# Editing an antibody Fv against a TlpA family reductase

The target is a TlpA family protein disulfide reductase from Bacteroides intestinalis.

Target sequence: MLKNNRFITKLLSVQEGSNFVDSKVELPDSTKVYLSDYIGKGHYVLVNIWASWCGACIAELPEIRNAGEKYASKNLKLLSISIDRDRKNWEKALKRLGLPWTQVLADYSFVNSYGINKIPVLMLISPDGIILKRNFSIEDLNRLFQNRKA

Starting Fv, numbered sequentially along each chain: VH: EVQLVESGAEVKKPGASVKVSCKASGYTFTDSEIHWVRQAPGQRLEWMGWIDPDKDIKKYSQKFQDRVTITRDTSASTAYMELSSLRSEDTAIYYCARGDLLVNPDEDDSGGAKLEYWGQGTLVTVSS VL: QSALTQPASVSGSPGQSITISCTGTSSDVGDLDYVSWFQQHPGKAPKLMLYDVSKRPSGVSSRFSGSKSGNTASLTISGLQAEDEADYYCSSFHIIIGRVFGGGTKLTVL

The two are predicted to dock like this:
């Protein structure tokens, strides 16, 4: 019985090796866009999934910024996806943090589609939109980019 | 059935260090931040810092950053707070509290922004 | 001085309603992000009564309500009971500074 429930959950989740699942999201100016406007566009994307209430998520941001700067020449771009339910808290966080890369707000249909049970989450997505890695560290990312190309 | 059980009361001399433990049960230890908050007799609550036990990421309040070290042992589901160079004004009850990192579509998630579960507190007395 | 200001004490009679204020005193903390309220009886750990301004954890009476306007959050306790006599702390979680607590308010019933 428990295995069947987990099997169904796994089938509903986006796994490593699968295409990313597109989702409608919002920019800070309330413009509605799709993840496919940023993913699958010929560059690697490091995605971080966070919320303004998540201290651990915020503590990772300096390392994420450094990775984006370090690996821009290796075709890496950053995308932050917030799951904040209160848009105002997200907007205040962005104003305080000063993050110079694409920031979007997702709803809980995104959370369900990606099987997000806990944050922070990092994902690495290929130039073609394939999820290469989930739930890894910045140190793991450094290892991948120092030794590998797409 | 979330429980946070702290180590017993301690008596220390000025200049010593103290290490308080916080053993978690009733949830997966790595799914939550552990916060440390102290309260001197008759005084307000003071936040000292937190740890994410999964990634070993920490943040310390500016007041305590030079003297506090927060660590964990994931195999024991236990967080630790160590305060060095103790002074008499460090006499206080030291609490740990859980800030959830879990995401649930059907529940309100405020994670580390709310502290719903608290340890019983550890009295640390600093006297000559 | 505390970045969150509360009155030192408030009092009320059984059955009355009372309100405890919590005011942010600086631009860095004054936005009152993620306001929580804690009840603390003598010798006990704090108990979460409200979070995110007005939300109640499971098991907290609906007599406890919260609101926020500008830099001021409020805890209102309706139908005061003797067991409501305690210290009450507001708290804000600031993504840069961390957690901040108010100075506390002693509620006396009667």
């Amino acid at each position: 019985m428990l295995k069947n429930n987990r099997f169904i959950t796994k089938l509903l989740s986006v796994q490593e090796g699968s295409n990313f699942v597109d989702s409608k999201v919002e920019l800070p100016d309330s413009t509605k866009v799709y993840l496919s406007d940023y993913i699958g566009k010929g560059h690697y994307v490091l995605v971080n999934i966070w919320a303004s209430w998540c201290g651990a998520c915020i503590a990772e941001l300096p390392e994420i910024r450094n990775a984006g700067e370090k690996y821009a020449s290796k075709n890496l771009k950053l995308l932050s996806i917030s799951i904040d339910r209160d848009r105002k808290n997200w907007e205040k966080a962005l104003k305080r943090l000063g993050l110079p890369w694409t920031q979007v707000l997702a709803d809980y249909s995104f959370v369900n589609s990606y099987g997000i049970n806990k944050i922070p989450v990092l994902m690495l997505i290929s130039p073609d939109g394939i999820i290469l890695k989930r739930n890894f560290s910045i140190e793991d990312l450094n290892r991948l980019f120092q030794n590998r190309k797409a | 059935e979330v429980q946070l059980v702290e180590s017993g009361a301690e008596v220390k001399k000025p200049g010593a260090s103290v290490k308080v433990s916080c053993k978690a049960s009733g949830y997966t230890f790595t799914d939550s931040e552990i916060h440390w908050v102290r309260q001197a007799p008759g005084q307000r609550l003071e936040w000292m810092g937190w740890i994410d036990p999964d990634k070993d990421i920490k943040k310390y309040s500016q007041k305590f950053q030079d003297r506090v070290t927060i660590t964990r042992d994931t195999s024991a589901s236990t967080a630790y707070m160590e305060l060095s160079s103790l002074r008499s004004e460090d006499t206080a009850i030291y609490y740990c509290a859980r800030g959830d990192l879990l995401v649930n579509p059907d529940e309100d998630d405020s994670g580390g922004a709310k502290l719903e579960y608290w340890g019983q507190g550890t009295l640390v007395t600093v006297s000559s | 001085q505390s970045a969150l200001t509360q009155p030192a004490s408030v009092s009320g009679s059984p059955g009355q309603s009372i309100t405890i204020s919590c005011t942010g005193t600086s631009s860095d903390v004054g936005d009152l992000d993620y306001v929580s309220w804690f009840q603390q009886h003598p010798g006990k750990a704090p108990k979460l009564m409200l979070y995110d301004v007005s939300k109640r954890p499971s098991g907290v009476s609906s007599r406890f309500s919260g609101s926020k306007s500008g830099n001021t959050a409020s805890l209102t306790i309706s139908g005061l009971q003797a067991e409501d006599e305690a210290d009450y702390y507001c708290s804000s979680f600031h993504i840069i500074i961390g957690r901040v607590f108010g100075g506390g308010t002693k509620l006396t019933v009667l």

All structures and changes in binding here come from computation, not measurement.

## Step 1: heavy Gly111→Pro

Heavy Gly111, in CDR-H3, grazes target Trp53. What does a proline do here?

Prediction: The design scores about level with the start, which remains the running best. The proline and heavy Ser110 pack against target Trp53, but heavy Asp109 stops doing so and heavy Pro105 loses a backbone hydrogen bond to target Arg85. These changes may cancel.

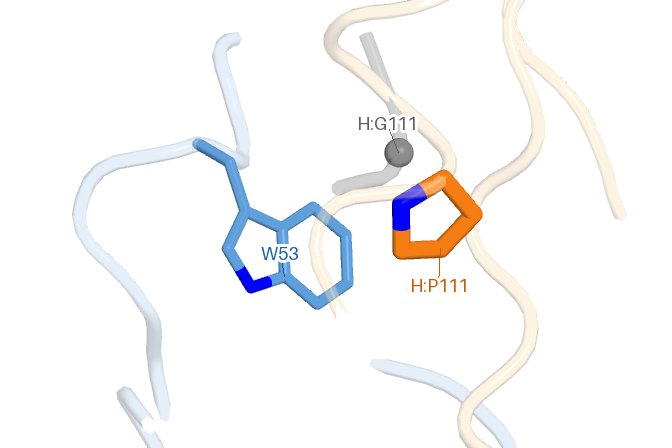
Heavy Gly111→Pro beside target Trp53, with the old residue gray, the new orange and the target blue. Dashes in these pictures mark polar contacts in a single prediction; only those that persist from model to model count as bonds in the text.

## Step 2: light Phe93→Ile

Light Phe93, in CDR-L3, rests against target Trp53. Can isoleucine take its place?

Prediction: The score hardly moves, and the edit is dropped. Isoleucine makes no lasting target contact, suggesting that this ring contributes little.

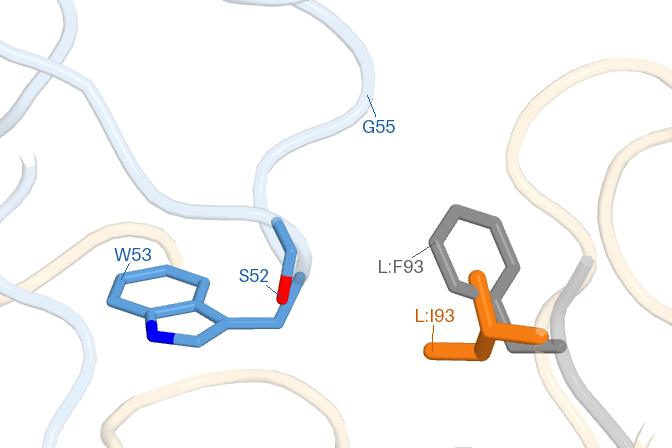
Light Phe93→Ile with target Ser52, Trp53 and Gly55.

## Step 3: heavy Ile57→Val + heavy Val103→Ile + light Tyr34→Ile + light Asp52→Thr

Heavy Ile57 (CDR-H2) touches target Glu60, and heavy Val103 (CDR-H3) lies against target Ile83, Tyr108 and Asn117 through Ile119. Light Tyr34 (CDR-L1) contacts target Trp53 and hydrogen-bonds to Ser52, Asp84 and Asn89, while light Asp52 (CDR-L2) has no stable partner. How does this combination fare?

Prediction: It scores far below the running best and is discarded. Heavy Ile103 stays well packed, but heavy Val57 only skims target Ala59, and light Ile34 scarcely reaches target Asn89. Losing the aromatic ring is a plausible cause, though no edit is isolated here.

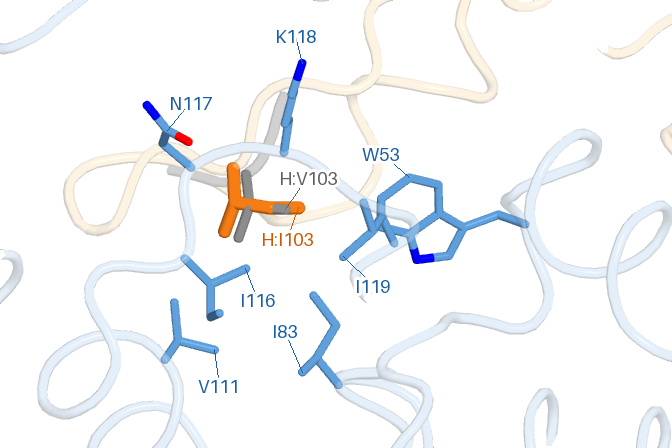
Heavy Val103→Ile among target residues including Trp53, Ile83 and Ile119.

## Step 4: heavy Asp100→Ser

Heavy Asp100, in CDR-H3, brushes target Trp53. What follows from a smaller, neutral side chain?

Prediction: The design is predicted to bind better and becomes the running best. Serine touches target Trp53 just as lightly, so the contacts do not explain the gain. Removing a charge may make it cheaper to shed water on binding.

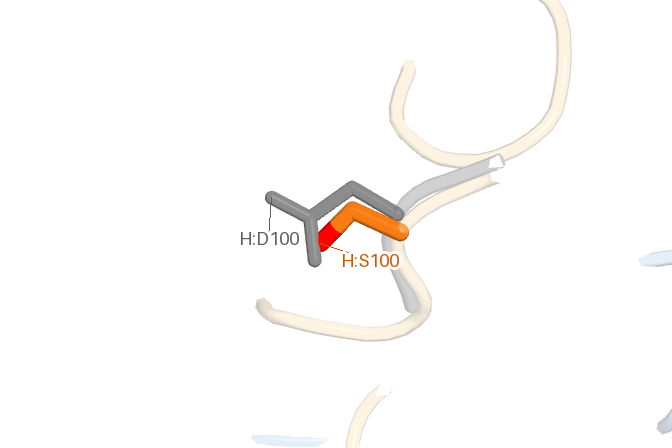
Heavy Asp100→Ser, with no target residue near enough to draw.

## Step 5: heavy Asp52→Tyr

Heavy Asp52, in CDR-H2, sits against target Ala56. How does a tyrosine compare?

Prediction: It scores above the running best and is carried forward. Tyrosine spans target Ala56 and Pro120 and hydrogen-bonds to Lys118, while heavy Leu101 gains contact with target Cys54. The ring probably suits this nonpolar patch better than a carboxylate, outweighing contacts lost by heavy Thr30 and Lys55.

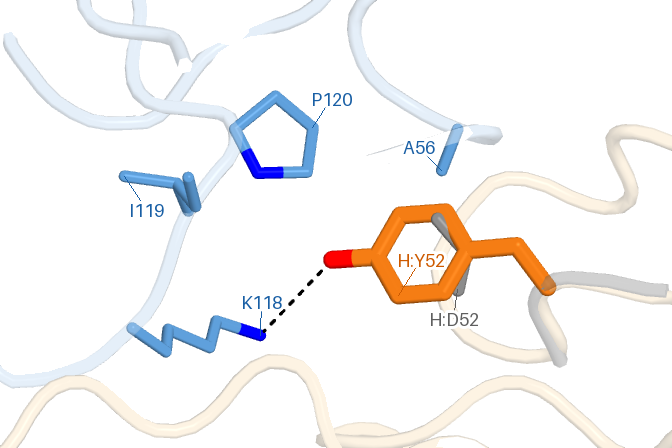
Heavy Asp52→Tyr with target Ala56, Lys118, Ile119 and Pro120.

## Step 6: heavy Leu101→Arg + heavy Asn104→Ser + heavy Gly111→Asn + light Phe93→Met

In CDR-H3, heavy Leu101 touches target Cys54 and shares a backbone hydrogen bond with Ile119. Heavy Asn104 skims target Arg85 and Tyr108, heavy Gly111 grazes target Trp53, and light Phe93 meets target Trp53 and Gly55. What happens when all four change?

Prediction: The design is predicted to bind far worse and is set aside. Heavy Arg101 still reaches target Cys54 but loses the backbone bond, and heavy Asn111 and light Met93 hold no steady contact. A charge in the leucine's nonpolar site may be responsible, although the other edits could contribute.

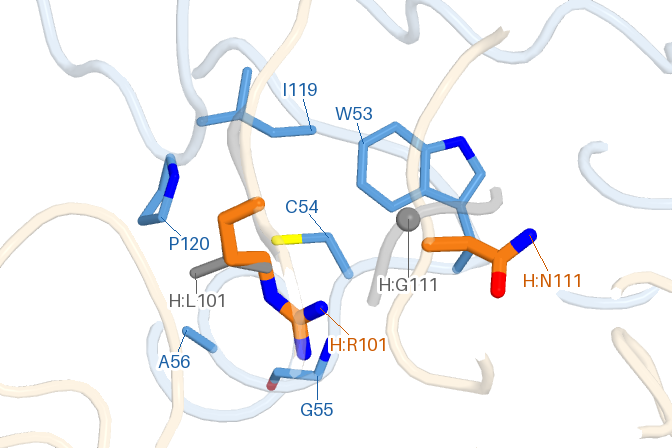
Heavy Leu101→Arg + heavy Gly111→Asn with target residues including Trp53, Cys54 and Ile119.

## Step 7: heavy Leu102→Ile + heavy Asp109→Glu + heavy Ser110→Pro + light Tyr34→Phe

Heavy Leu102 and Ser110 touch the target only faintly, and heavy Asp109 hydrogen-bonds to target Tyr108. Light Tyr34 bonds to target Ser52, Asp84 and Asn89. What is the joint effect of these edits?

Prediction: The score is essentially unchanged, and none is kept. Those hydrogen bonds disappear, but light Phe34 still lies against target Ser52, Trp53 and Asn89, hinting that packing matters more here.

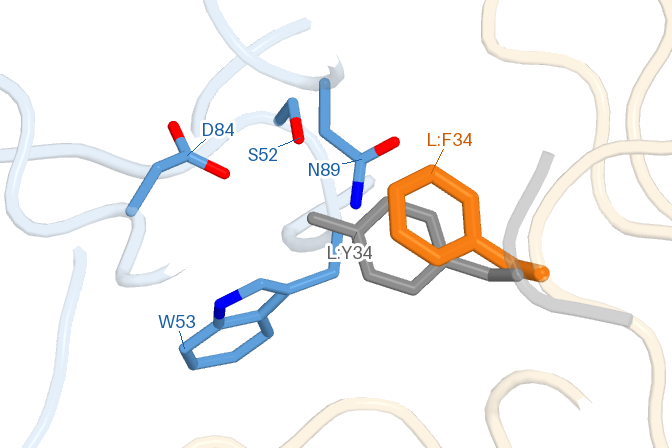
Light Tyr34→Phe with target Ser52, Trp53, Asp84 and Asn89.

## Step 8: heavy Asp56→Gly

Heavy Asp56, in CDR-H2, has no lasting target contact. Does removing its side chain matter?

Prediction: The design scores on a par with the running best, which stands. Glycine makes no steady contact either, so the position seems peripheral.

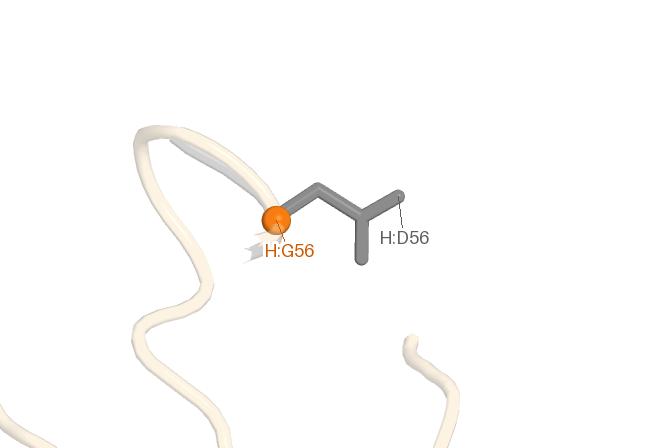
Heavy Asp56→Gly, with no target residue within drawing range.

## Step 9: heavy Glu107→Ile

Heavy Glu107, in CDR-H3, hydrogen-bonds through its backbone to target Arg85. What does a hydrophobic replacement do?

Prediction: Modelled binding stays about the same, and the edit is left behind. Isoleucine merely brushes target Arg85, so the bond appears dispensable.

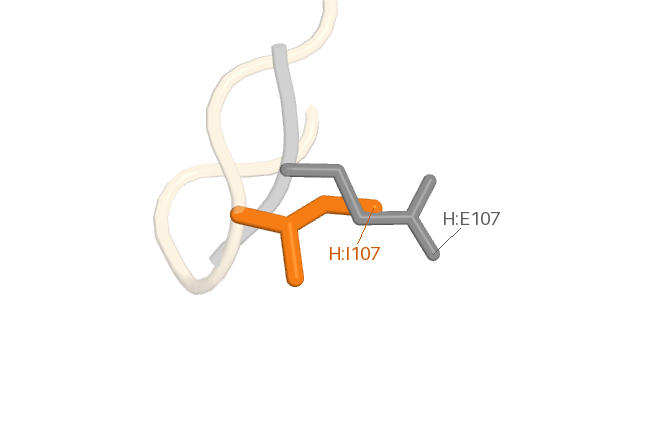
Heavy Glu107→Ile, with no target residue close enough to show.

## Step 10: light Tyr34→Phe

Light Tyr34 offers a ring to target Trp53 and hydrogen bonds to target Ser52, Asp84 and Asn89. What if only its hydroxyl goes?

Prediction: The design roughly ties with the running best, and tyrosine stays. Phenylalanine loses the bonds but preserves the packing. Taken with step 3, this points to the ring as the useful part.

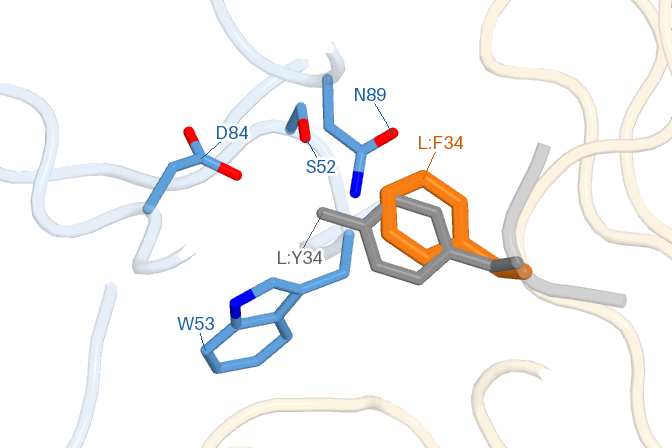
Light Tyr34→Phe beside target Ser52, Trp53, Asp84 and Asn89.

## Step 11: heavy Asp106→Tyr

Heavy Asp106, in CDR-H3, has no regular partner on the target. How does a large aromatic residue fare?

Prediction: It scores about the same and is not adopted. Tyrosine just reaches target Asn112, probably too lightly to matter.

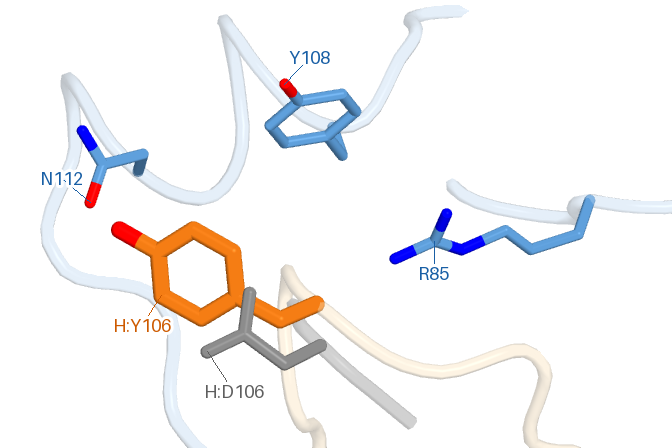
Heavy Asp106→Tyr with target Arg85, Tyr108 and Asn112.

## Step 12: heavy Asn104→Asp + heavy Asp106→Tyr + light Asp52→Arg + light Arg99→Asn

Heavy Asn104 skims target Arg85 and Tyr108. Heavy Asp106, light Asp52 and light Arg99 (CDR-L3) make no stable target contact. What comes of rearranging these charges?

Prediction: The design scores above the running best, and all four edits are carried forward. Light Arg52 forms a salt bridge with target Asp86, while the other three touch little or nothing. Elsewhere, light Ser26 gains a hydrogen bond to target Arg96, and heavy Thr30 replaces heavy Tyr52 in bonding to target Lys118. The new charge pair is a plausible explanation, but it is never tested alone.

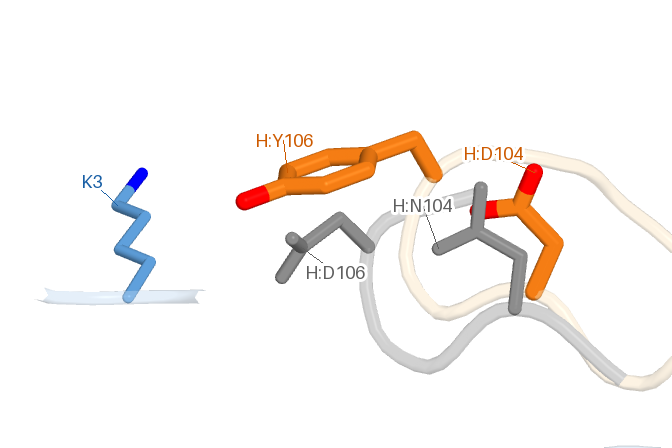
Heavy Asn104→Asp + heavy Asp106→Tyr with target Lys3.

## Step 13: heavy Val103→Ile

Heavy Val103 nestles against target Ile83 and Asn117 through Ile119, sharing a backbone hydrogen bond with Asn117. What does an extra carbon do?

Prediction: The score holds about steady, and valine remains. Isoleucine keeps these contacts and adds target Trp53, which heavy Asp109 gives up. Either branched residue seems to fit, making this edit an unlikely sole cause of the drop in step 3.

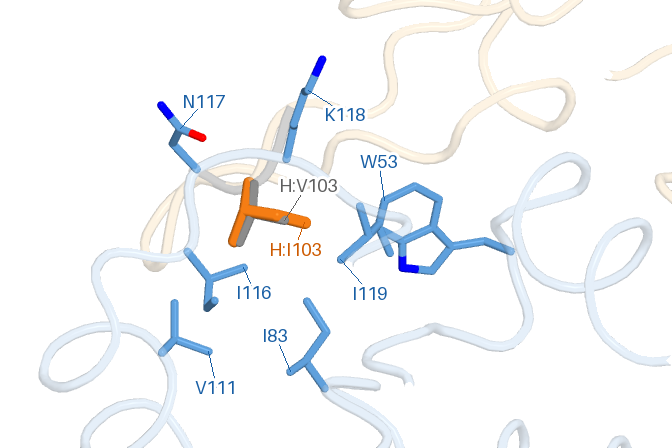
Heavy Val103→Ile with target residues including Trp53, Ile83 and Asn117.

## Step 14: heavy Leu101→Glu

Heavy Leu101 lies against target Cys54, its backbone bonded to that of target Ile119. How does glutamate compare?

Prediction: It is predicted to bind far worse, so leucine stays. The backbone bond survives, but the packing against target Cys54 goes, along with several hydrogen bonds elsewhere. Together with the arginine in step 6, this suggests a nonpolar site that tolerates charge poorly.

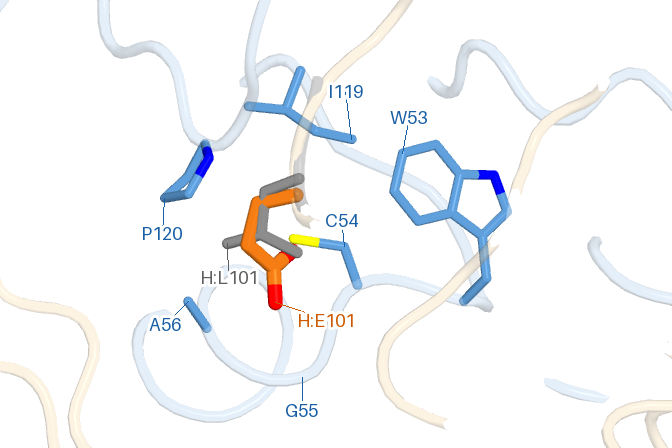
Heavy Leu101→Glu with target Trp53 through Ala56, Ile119 and Pro120.

## Step 15: light Ser27→Asp

Light Ser27, in CDR-L1, lightly touches target Arg96. What does a negative charge do here?

Prediction: The design scores level with the running best, and the edit is not retained. Aspartate forms a salt bridge with target Arg96, but light Asp31 loses its own with target Lys92, perhaps an even trade.

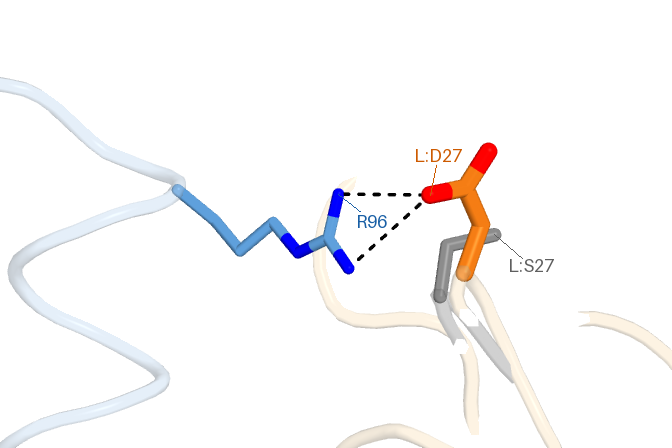
Light Ser27→Asp beside target Arg96.

## Step 16: heavy Ser100→Phe

Heavy Ser100 makes only glancing contact with target Trp53. What happens with an aromatic ring in its place?

Prediction: The design scores below the running best, and serine is kept. Phenylalanine packs against target Trp53, but heavy Leu101 loses its backbone bond to target Ile119, and heavy Asp109 approaches the like-charged target Asp84. The added bulk probably displaces CDR-H3.

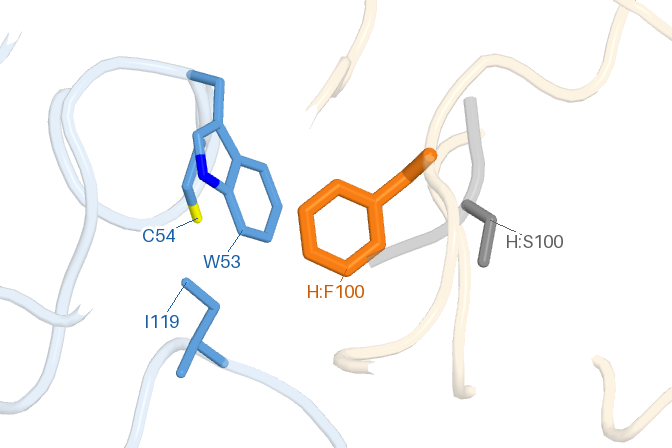
Heavy Ser100→Phe with target Trp53, Cys54 and Ile119.

## The final design and what the target wants

The overall best comes from step 12 and is predicted to bind far better than the start, with a confidently modelled interface. It carries heavy Asp52→Tyr + heavy Asp100→Ser + heavy Asn104→Asp + heavy Asp106→Tyr + light Asp52→Arg + light Arg99→Asn.

Final sequence: VH: EVQLVESGAEVKKPGASVKVSCKASGYTFTDSEIHWVRQAPGQRLEWMGWIYPDKDIKKYSQKFQDRVTITRDTSASTAYMELSSLRSEDTAIYYCARGSLLVDPYEDDSGGAKLEYWGQGTLVTVSS VL: QSALTQPASVSGSPGQSITISCTGTSSDVGDLDYVSWFQQHPGKAPKLMLYRVSKRPSGVSSRFSGSKSGNTASLTISGLQAEDEADYYCSSFHIIIGNVFGGGTKLTVL

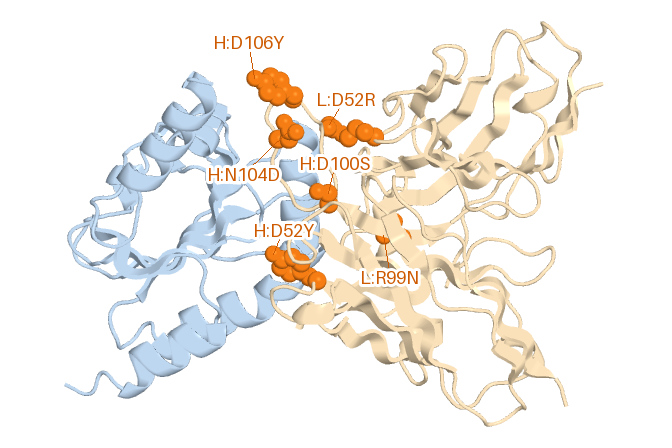
The final complex, with the target pale blue, the binder pale orange and the changed side chains as orange spheres.

The predictions favor an uncharged core. In the heavy chain, that means leucine at 101 against target Cys54, valine or isoleucine at 103 beside target Ile83, a small neutral residue at 100, and tyrosine at 52 over target Ala56 and Pro120. Backbone bonds to target Asn117 and Ile119 appear to anchor CDR-H3. Light position 34 seems to need an aromatic ring against target Trp53, with the hydroxyl optional.

Around this core, the favored model pairs opposite charges, including light Arg52 with target Asp86, although that edit's own contribution is uncertain. Heavy Trp50 and light Ile95 also supply packing but are never varied.

The predictions argue against charge at heavy 101, bulk at heavy 100 and, less certainly, loss of the ring at light 34. An added contact or salt bridge tends to bring little predicted gain when it displaces another.